# Substitutions in a minibinder against Mycobacterium tuberculosis phosphoheptose isomerase

Target, phosphoheptose isomerase: MCTARTAEEIFVETIAVKTRILNDRVLLEAARAIGDRLIAGYRAGARVFMCGNGGSAADAQHFAAELTGHLIFDRPPLGAEALHANSSHLTAVANDYDYDTVFARALEGSARPGDTLFAISTSGNSMSVLRAAKTARELGVTVVAMTGESGGQLAEFADFLINVPSRDTGRIQESHIVFIHAISEHVEHALFAPRQ

Starting minibinder, 94 residues: MLTPYQRRVAERTIARLDRIVRWFALAARGLDPDEIDSILGAEPFARYRYPDGRSPEERRAAGESTKTNEDELAFYSAYRRRLLEILQEDDDAQ

The two are predicted to dock like this:
């Protein structure tokens, strides 16, 4: 008989996943490179976009808020937009076309060459996210994919890949938010830290 | 030490970066995207686009990034190099 996992068991799992991340030099280097990419982009006038569904939509808007708001320093906003946030756009495009195009269409309306898209999908196979990533490449927009272990189809379109070493959606999303915070701190510090 | 899985991720990333670096190397030499795609073979959904030789000032006026093809080449080359170093350090530790 299968029993429900306890909170303790879930914490043991999340620690194990984060330990695997900590020992993954390739994954940590990707996170560092992504941070450096965003720093260079913001210095050159670029903007950042993010998209995902469900819990990954929450991650997308959380990330946007870290950049437009602040974490550490009192500083000017950085240009960032979660592509699901205009609910009128979301419902109209889903109703009049299909849901698979909602993020891609929003990206086409706002993004310019040299911008960055964070495409967030724990499976790596969400069609609306894949569509946005394909469109980003055609627009000259850098693609950062945030996924689970396999990377899914999304990894094929990614310039940078954060593939959390887990197949459990909850463990993946918990780890995605850690990367979001780490990248946000790196960017903010590089652009705005007071001089010594 | 890298696991076999972590090595595969690095190797796939390097393969992608090889294409990106070659693309920007040709773009930095002045080839347009269609010429580059002819040389490298375009992927159906993975083609890179970059401003068509416009100056940084022209790009700024259009609200676009001012990074040059040379800046992109340098960035992606450095990332590729770092991953190769990680793989080499792992090999040396065997």
């Amino acid at each position: 008989m299968c029993t429900a996992r306890t909170a303790e068991e879930i914490f043991v799992e999340t620690i194990a996943v984060k330990t695997r991340i900590l020992n993954d030099r390739v994954l940590l280097e990707a996170a560092r490179a992504i941070g450096d990419r965003l720093i260079a982009g913001y210095r050159a006038g670029a903007r950042v976009f993010m998209c995902g569904n469900g819990g990954s939509a929450a991650d997308a808007q959380h990330f946007a808020a870290e950049l437009t708001g602040h974490l550490i320093f009192d500083r000017p906003p950085l240009g960032a937009e979660a592509l699901h946030a205009n609910s009128s756009h979301l419902t109209a495009v889903a109703n009049d076309y299909d849901y698979d195009t909602v993020f891609a269409r929003a990206l086409e309306g706002s993004a310019r060459p040299g911008d960055t898209l964070f495409a967030i999908s724990t499976s790596g196979n969400s069609m609306s996210v894949l569509r946005a990533a394909k469109t980003a490449r055609e627009l000259g927009v850098t693609v950062v994919a945030m996924t689970g272990e396999s990377g899914g189809q999304l990894a094929e379109f990614a310039d940078f890949l954060i593939n959390v070493p887990s197949r459990d959606t909850g463990r993946i999303q918990e780890s995605h938010i850690v990367f979001i915070h780490a990248i946000s701190e790196h960017v903010e510090h590089a652009l705005f830290a007071p001089r010594q | 030490m890298l696991t076999p899985y972590q090595r595969r991720v690095a190797e796939r990333t390097i393969a992608r970066l090889d294409r990106i670096v070659r693309w920007f190397a040709l773009a930095a030499r002045g080839l347009d995207p269609d010429e580059i795609d002819s040389i490298l073979g375009a992927e159906p959904f993975a083609r890179y686009r970059y401003p068509d030789g416009r100056s940084p000032e022209e790009r700024r006026a259009a609200g676009e990034s001012t990074k040059t093809n040379e800046d992109e080449l340098a960035f992606y080359s450095a990332y590729r190099r770092r991953l190769l170093e990680i793989l080499q350090e792992d090999d040396d530790a065997q």

All structures and binding effects described here were computed, and none was measured.

In the starting model, binder helix 5 lay along the target helix bearing Arg25, Glu29, Ala33 and Arg37, and against target Phe160. Binder helix 1 reached target Val26, Glu149, Ala158 and Asn163. The binder loop spanning residues 64 to 67 ran past target Ala44 and Arg112 to Gly114, while helix 3 approached target Arg137.

Each round altered the reference, meaning the best binder so far.

## Round 1: p.Tyr48Arg

According to the model, p.Tyr48Arg likely diminished binding greatly. Binder Tyr48, in helix 3, had only grazed target Asp159, and the variant could not be placed reliably. Repulsion from nearby target Arg137 was a possible cause, but there were no dependable contacts to check.

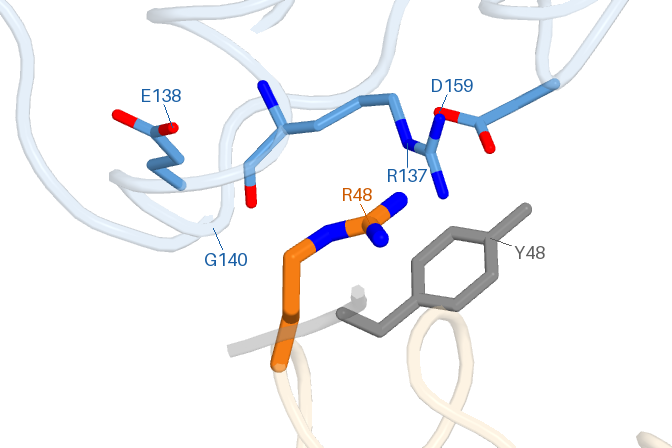
Binder p.Tyr48Arg, with the old side chain gray, the new one orange, and target Arg137, Glu138, Gly140 and Asp159 blue. Dashes in these pictures mark polar contacts in a single prediction; some don't hold up in repeat predictions, and the text doesn't count them.

## Round 2: p.Ser65Phe

Compared with the reference, p.Ser65Phe produced looser predicted binding. Binder Ser65 had rested against target Gly114, whereas phenylalanine only brushed target Ala44 and Gly45. Neighboring binder Thr66 lost its backbone hydrogen bond with target Ala44, suggesting that the bulky ring unseated the loop.

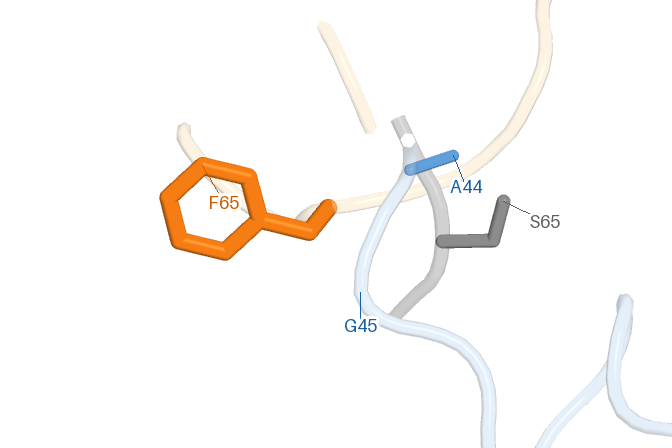
Binder p.Ser65Phe near target Ala44 and Gly45, with the old binder overlaid on the new pose.

## Round 3: p.Phe45Ala and p.Tyr76Arg

The computed comparison of p.Phe45Ala plus p.Tyr76Arg with the reference was a tie. In helix 5, binder residue 76 traded packing against target Phe160 for a salt bridge with target Asp159 and a hydrogen bond to Thr142, while bringing positive charge near target Arg37. Binder residue 45 lost a marginal contact with target Arg137. Gains and costs may have cancelled, and the reference stood.

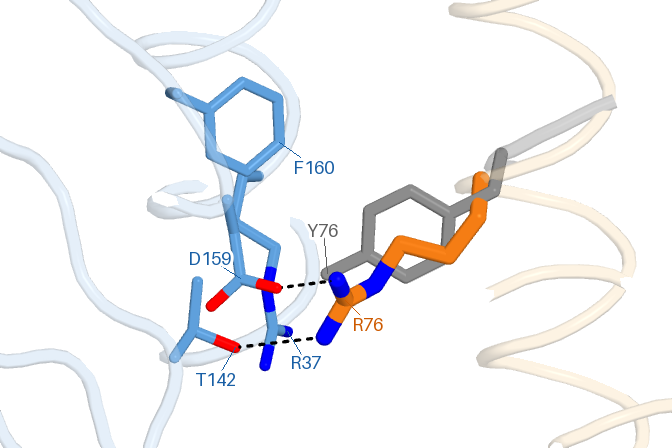
Binder p.Tyr76Arg with target Arg37, Thr142, Asp159 and Phe160.

## Round 4: p.Tyr48Asp

Against the reference, p.Tyr48Asp tied on predicted affinity and was not kept. Where tyrosine had hardly engaged, aspartate formed a salt bridge with target Arg137 and backbone hydrogen bonds with target Glu138 and Gly140. Binder Ser65, Thr66 and Tyr76 lost contacts, perhaps offsetting that gain. The position apparently accepted negative charge much more readily than positive.

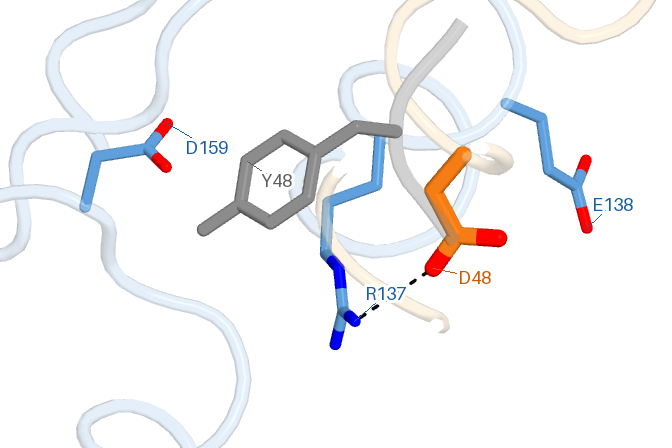
Binder p.Tyr48Asp with target Arg137, Glu138 and Asp159.

## Round 5: p.Lys67Ser

For p.Lys67Ser, the modelled affinity improved, and the variant became the reference. Binder Lys67 had held a positive charge close to target Arg37. The small, neutral serine only skimmed target Ala44, so the benefit probably came from relieving repulsion.

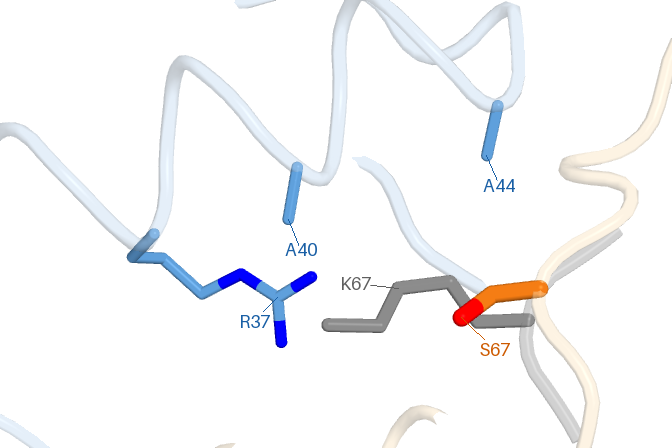
Binder p.Lys67Ser with target Arg37, Ala40 and Ala44.

## Round 6: p.Arg16Asn and p.Thr66Ile

The model indicated that p.Arg16Asn with p.Thr66Ile likely weakened binding. Binder Arg16, in helix 1, had hydrogen-bonded to the backbone of target Glu156 and Ala158, and the shorter asparagine scarcely reached the latter. Binder Ile66 kept the backbone pairing with target Ala44 and packed there, but lacked threonine's hydrogen-bonding hydroxyl. Either loss could have been responsible.

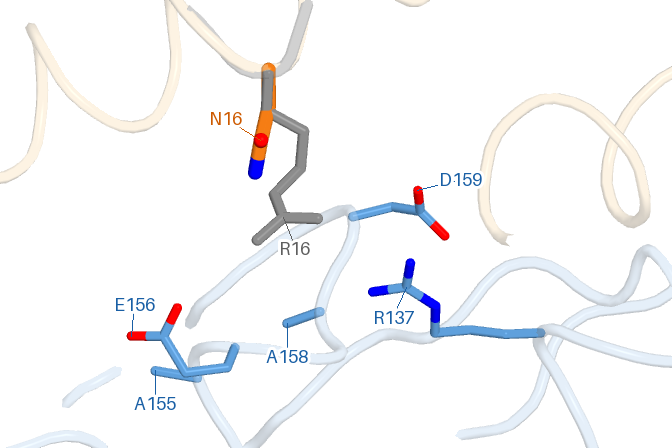
Binder p.Arg16Asn with target Arg137, Glu156, Ala158 and Asp159.

## Round 7: p.Glu72Asp

Relative to the reference, p.Glu72Asp probably loosened predicted binding. Both acids at this helix 5 position formed a salt bridge with target Arg37. Aspartate is one methylene shorter and may have made that bridge less comfortably, though the contacts did not explain the difference.

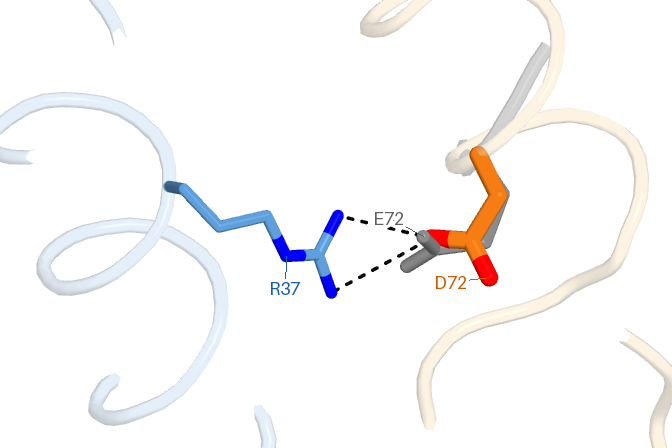
Binder p.Glu72Asp with target Arg37.

## Round 8: p.Arg16Trp

For p.Arg16Trp versus the reference, the computed advantage went to the reference by a wide margin. No reliable pose emerged. Tryptophan is rigid and bulky, and plausibly could not reproduce the hydrogen bonds that the flexible arginine had donated to the backbone of target Glu156 and Ala158.

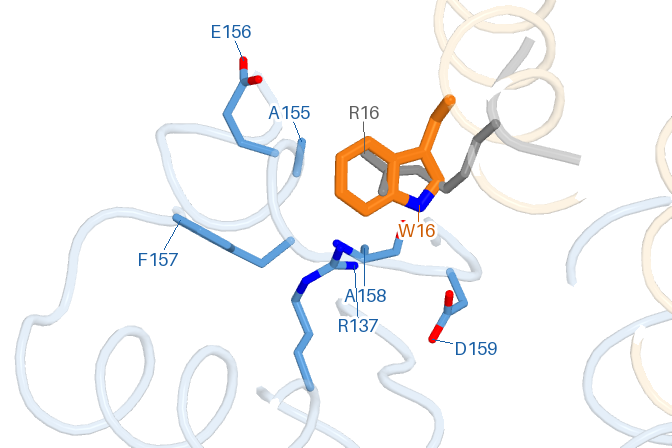
Binder p.Arg16Trp with target Arg137 and Ala155 through Asp159.

## Round 9: p.Arg12Trp and p.Ile20Arg

The variant carrying p.Arg12Trp and p.Ile20Arg lost to the reference on predicted affinity. In helix 1, binder residue 12 exchanged a salt bridge with target Glu156 for packing against target Ala155 and Leu161. Binder Arg20 paired with target Asp159 but sat near target Arg137. The pose shifted and binder Thr66 lost its hydrogen bonds to target Ala44, a possible cost that could not be assigned to either substitution alone.

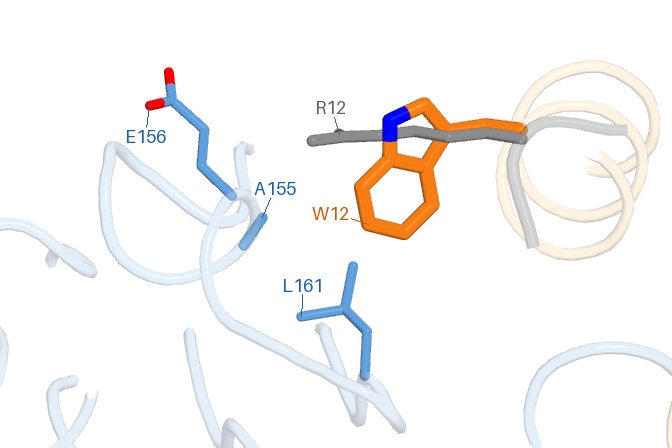
Binder p.Arg12Trp with target Ala155, Glu156 and Leu161.

## Round 10: p.Tyr5Arg and p.Ile39Asp

With p.Tyr5Arg and p.Ile39Asp, the expected affinity held steady, and neither was kept. Binder Tyr5, in helix 1, had hydrogen-bonded to target Asn163 and the Glu149 backbone. Arginine instead made a salt bridge with that glutamate, possibly an even trade. Binder residue 39, in helix 2, had no persistent target contact in either form.

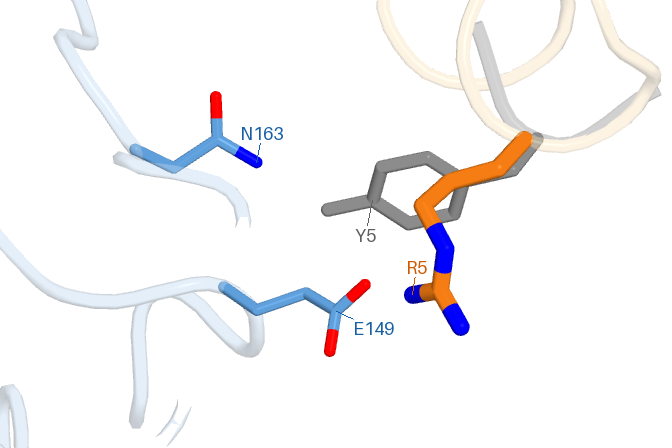
Binder p.Tyr5Arg with target Glu149 and Asn163.

## Round 11: p.Glu43Ala and p.Phe75Leu

By the model's account, p.Glu43Ala with p.Phe75Leu likely reduced binding. Alanine removed the salt bridge from binder loop residue 43 to target Arg137. Binder Phe75, in helix 5, had covered target Asp36, Arg37 and Phe160, of which leucine retained only Arg37. The binder also shifted, and both losses may have contributed.

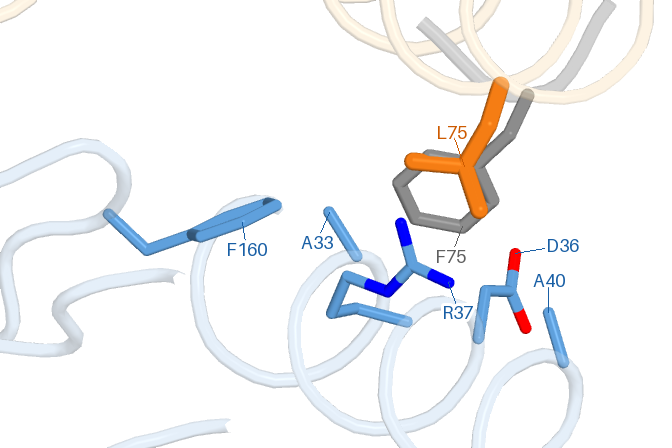
Binder p.Phe75Leu with target Ala33, Asp36, Arg37, Ala40 and Phe160.

## Round 12: p.Arg16Lys and p.Glu72Asp

Together, p.Arg16Lys and p.Glu72Asp gave looser modelled binding than the reference. Binder Lys16 bonded to the target backbone at Ala155 and Ala158, where arginine had used Glu156 and Ala158. Binder Asp72 still paired with target Arg37, but binder Tyr79 came off target Glu29. Since p.Glu72Asp alone was probably unfavorable, lysine's share remained uncertain.

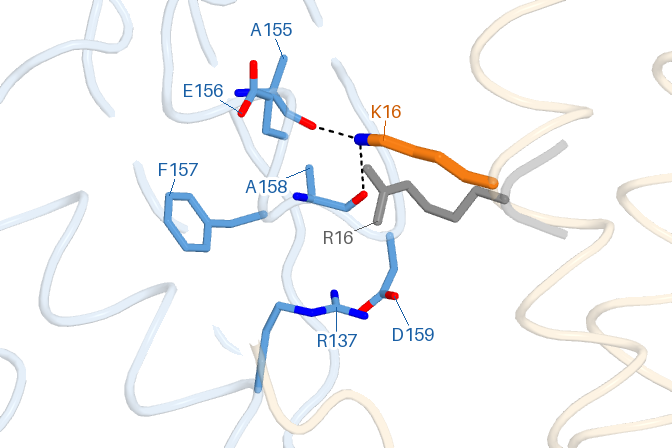
Binder p.Arg16Lys with target Arg137 and Ala155 through Asp159.

## Round 13: p.Pro51Arg and p.Ser67Leu

For p.Pro51Arg plus p.Ser67Leu, a slight predicted advantage went to the variant, which became the reference. Binder Leu67 settled against target Ala44, which serine had only skimmed, while binder loop residue 51 had no stable target contact before or after. Nonpolar packing was a plausible explanation, although leucine was not tested alone.

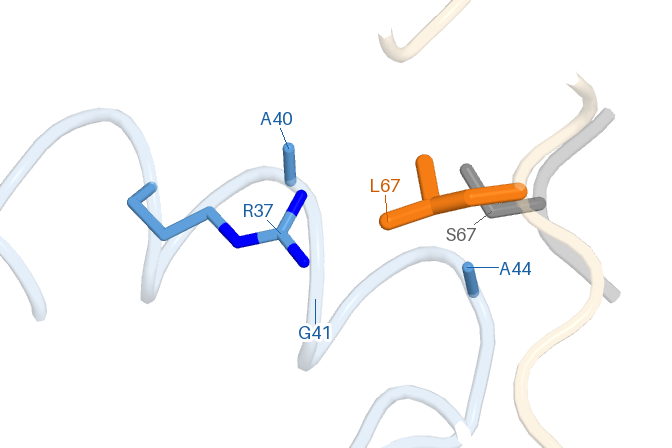
Binder p.Ser67Leu with target Arg37, Ala40, Gly41 and Ala44.

## Round 14: p.Tyr50Val and p.Gly63Tyr

Against the reference, p.Tyr50Val with p.Gly63Tyr lost on computed affinity. Binder residue 50 made no lasting contact either way, and residue 63 went from grazing target Arg112 to grazing Pro113. Adjacent binder Glu64 lost its packing against both. Replacing a flexible glycine may have disturbed the loop, but the substitutions were not separated.

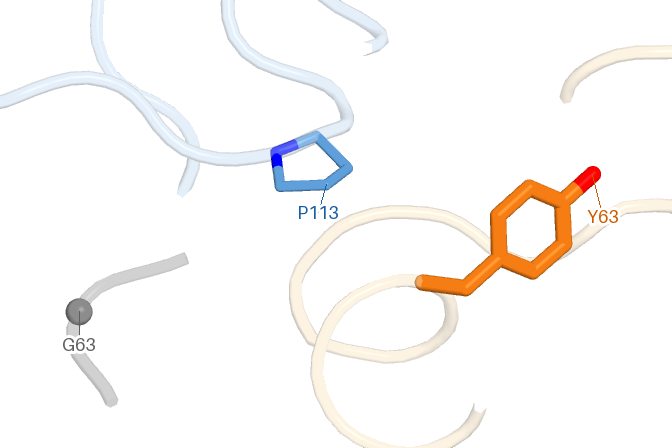
Binder p.Gly63Tyr near target Pro113, with the old binder overlaid on the new pose.

## Round 15: p.Tyr50Ser

For p.Tyr50Ser, the predicted affinity was about unchanged, and the reference stood. Neither side chain at this loop position engaged the target consistently, which suggested that the ring added little to the interface.

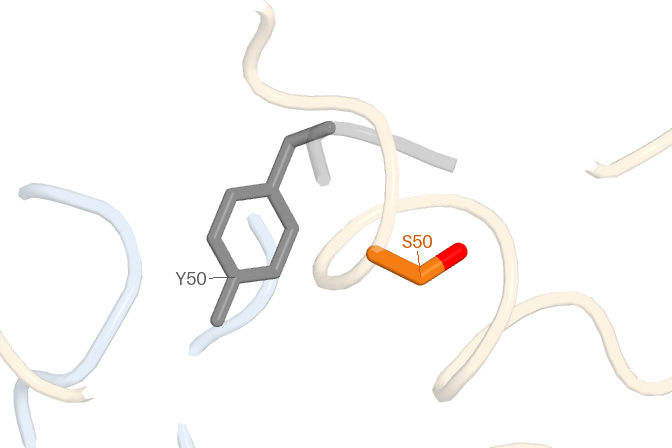
Binder p.Tyr50Ser, with the old binder overlaid on the new pose and no target residue near enough to draw.

## Round 16: p.Ile20Arg

In the model, p.Ile20Arg likely had no effect on binding, and it was not retained. Isoleucine had lacked a steady partner, whereas arginine formed a salt bridge with target Asp159. Contacts lost by binder Tyr5, Glu64 and Tyr79 may have offset it. This hinted that p.Arg12Trp mattered more in round 9, though the reference had since changed.

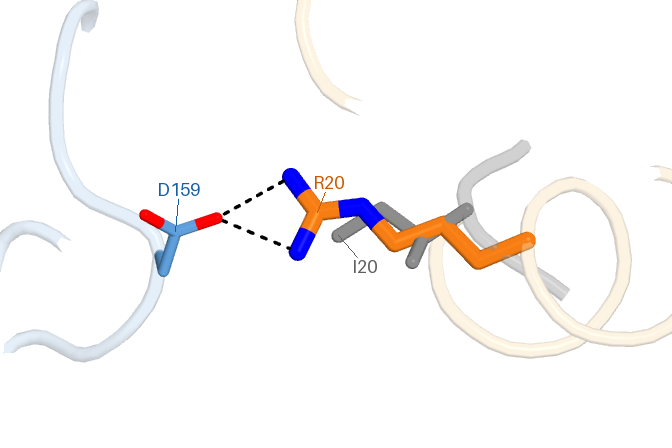
Binder p.Ile20Arg with target Asp159.

## Round 17: p.Pro44Gln and p.Ser65Gln

Compared with the reference, p.Pro44Gln with p.Ser65Gln produced weaker predicted binding. Binder residue 44, in helix 3, stayed at the fringe of target Arg137. Binder Ser65 had lain against target Ala46, but glutamine only brushed target Ala44 and Gly45, and binder Glu64 left target Arg112 and Pro113. The resemblance to round 2 suggested limited room at position 65, without excluding a cost from replacing proline.

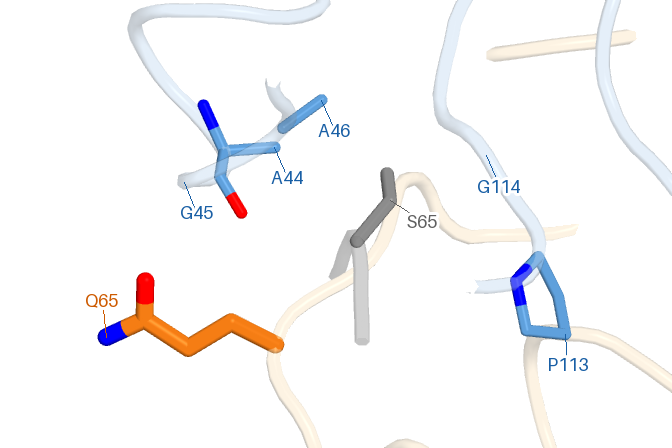
Binder p.Ser65Gln with target Ala44, Gly45, Ala46, Pro113 and Gly114.

## Round 18: p.Tyr5Arg and p.Tyr50Ser

The computed comparison gave p.Tyr5Arg plus p.Tyr50Ser a slight edge, and both were kept. Binder Arg5 again replaced tyrosine's hydrogen bonds with a salt bridge to target Glu149, while residue 50 still had no steady contact. Because p.Tyr50Ser alone had tied, arginine probably helped here, although the tie in round 10 suggested a small or context-dependent benefit.

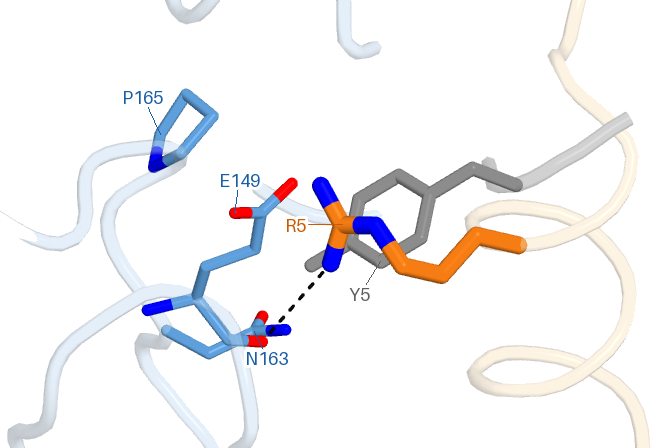
Binder p.Tyr5Arg with target Glu149, Asn163 and Pro165.

## The final design and the target's preferences

Best design overall: MLTPRQRRVAERTIARLDRIVRWFALAARGLDPDEIDSILGAEPFARYRSRDGRSPEERRAAGESTLTNEDELAFYSAYRRRLLEILQEDDDAQ

This binder carried p.Tyr5Arg, p.Tyr50Ser, p.Pro51Arg and p.Lys67Leu, the last reached through serine. Its predicted binding was far better than that of the starting design, with moderate confidence in the modelled interface.

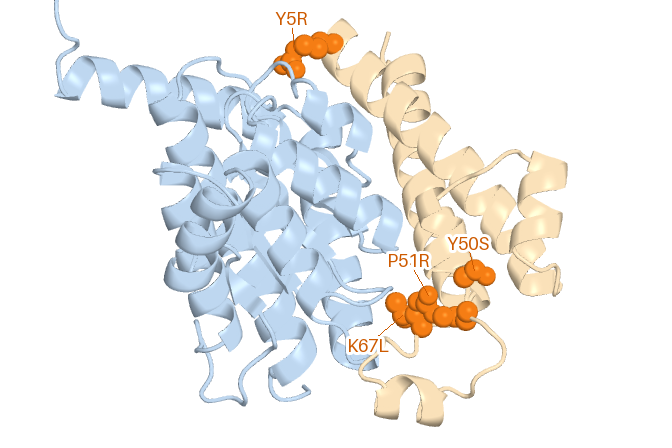
The whole final complex, with the target pale blue, the binder pale orange and side chains that differ from the start as orange spheres.

The predictions favored an aromatic center on binder helix 5, with Phe75, Tyr76 and Tyr79 gathered around target Phe160 and the adjoining helix, although arginine at 76 was tolerated in one pairing. Complementary charges flanked it: binder Glu72, Arg82 and Glu89 met target Arg37, Glu29 and Arg25, respectively, and glutamate was probably preferable to aspartate at 72. Elsewhere, binder Glu43 paired with target Arg137.

On helix 1, the models favored arginine at 16 to reach the target backbone at Ala158 and, more tentatively, arginine at 5 facing target Glu149. In the binder loop, they favored a small residue at 65, Thr66 hydrogen-bonded to target Ala44, and an uncharged residue at 67, where leucine packed against target Ala40 and Ala44.

The predictions argued against lysine at binder position 67, arginine at 48, tryptophan at 16 and bulk at 65. Trimming Phe75 or enlarging Gly63 also looked risky, on evidence from paired substitutions only. New salt bridges brought little predicted benefit when existing contacts were lost along the way.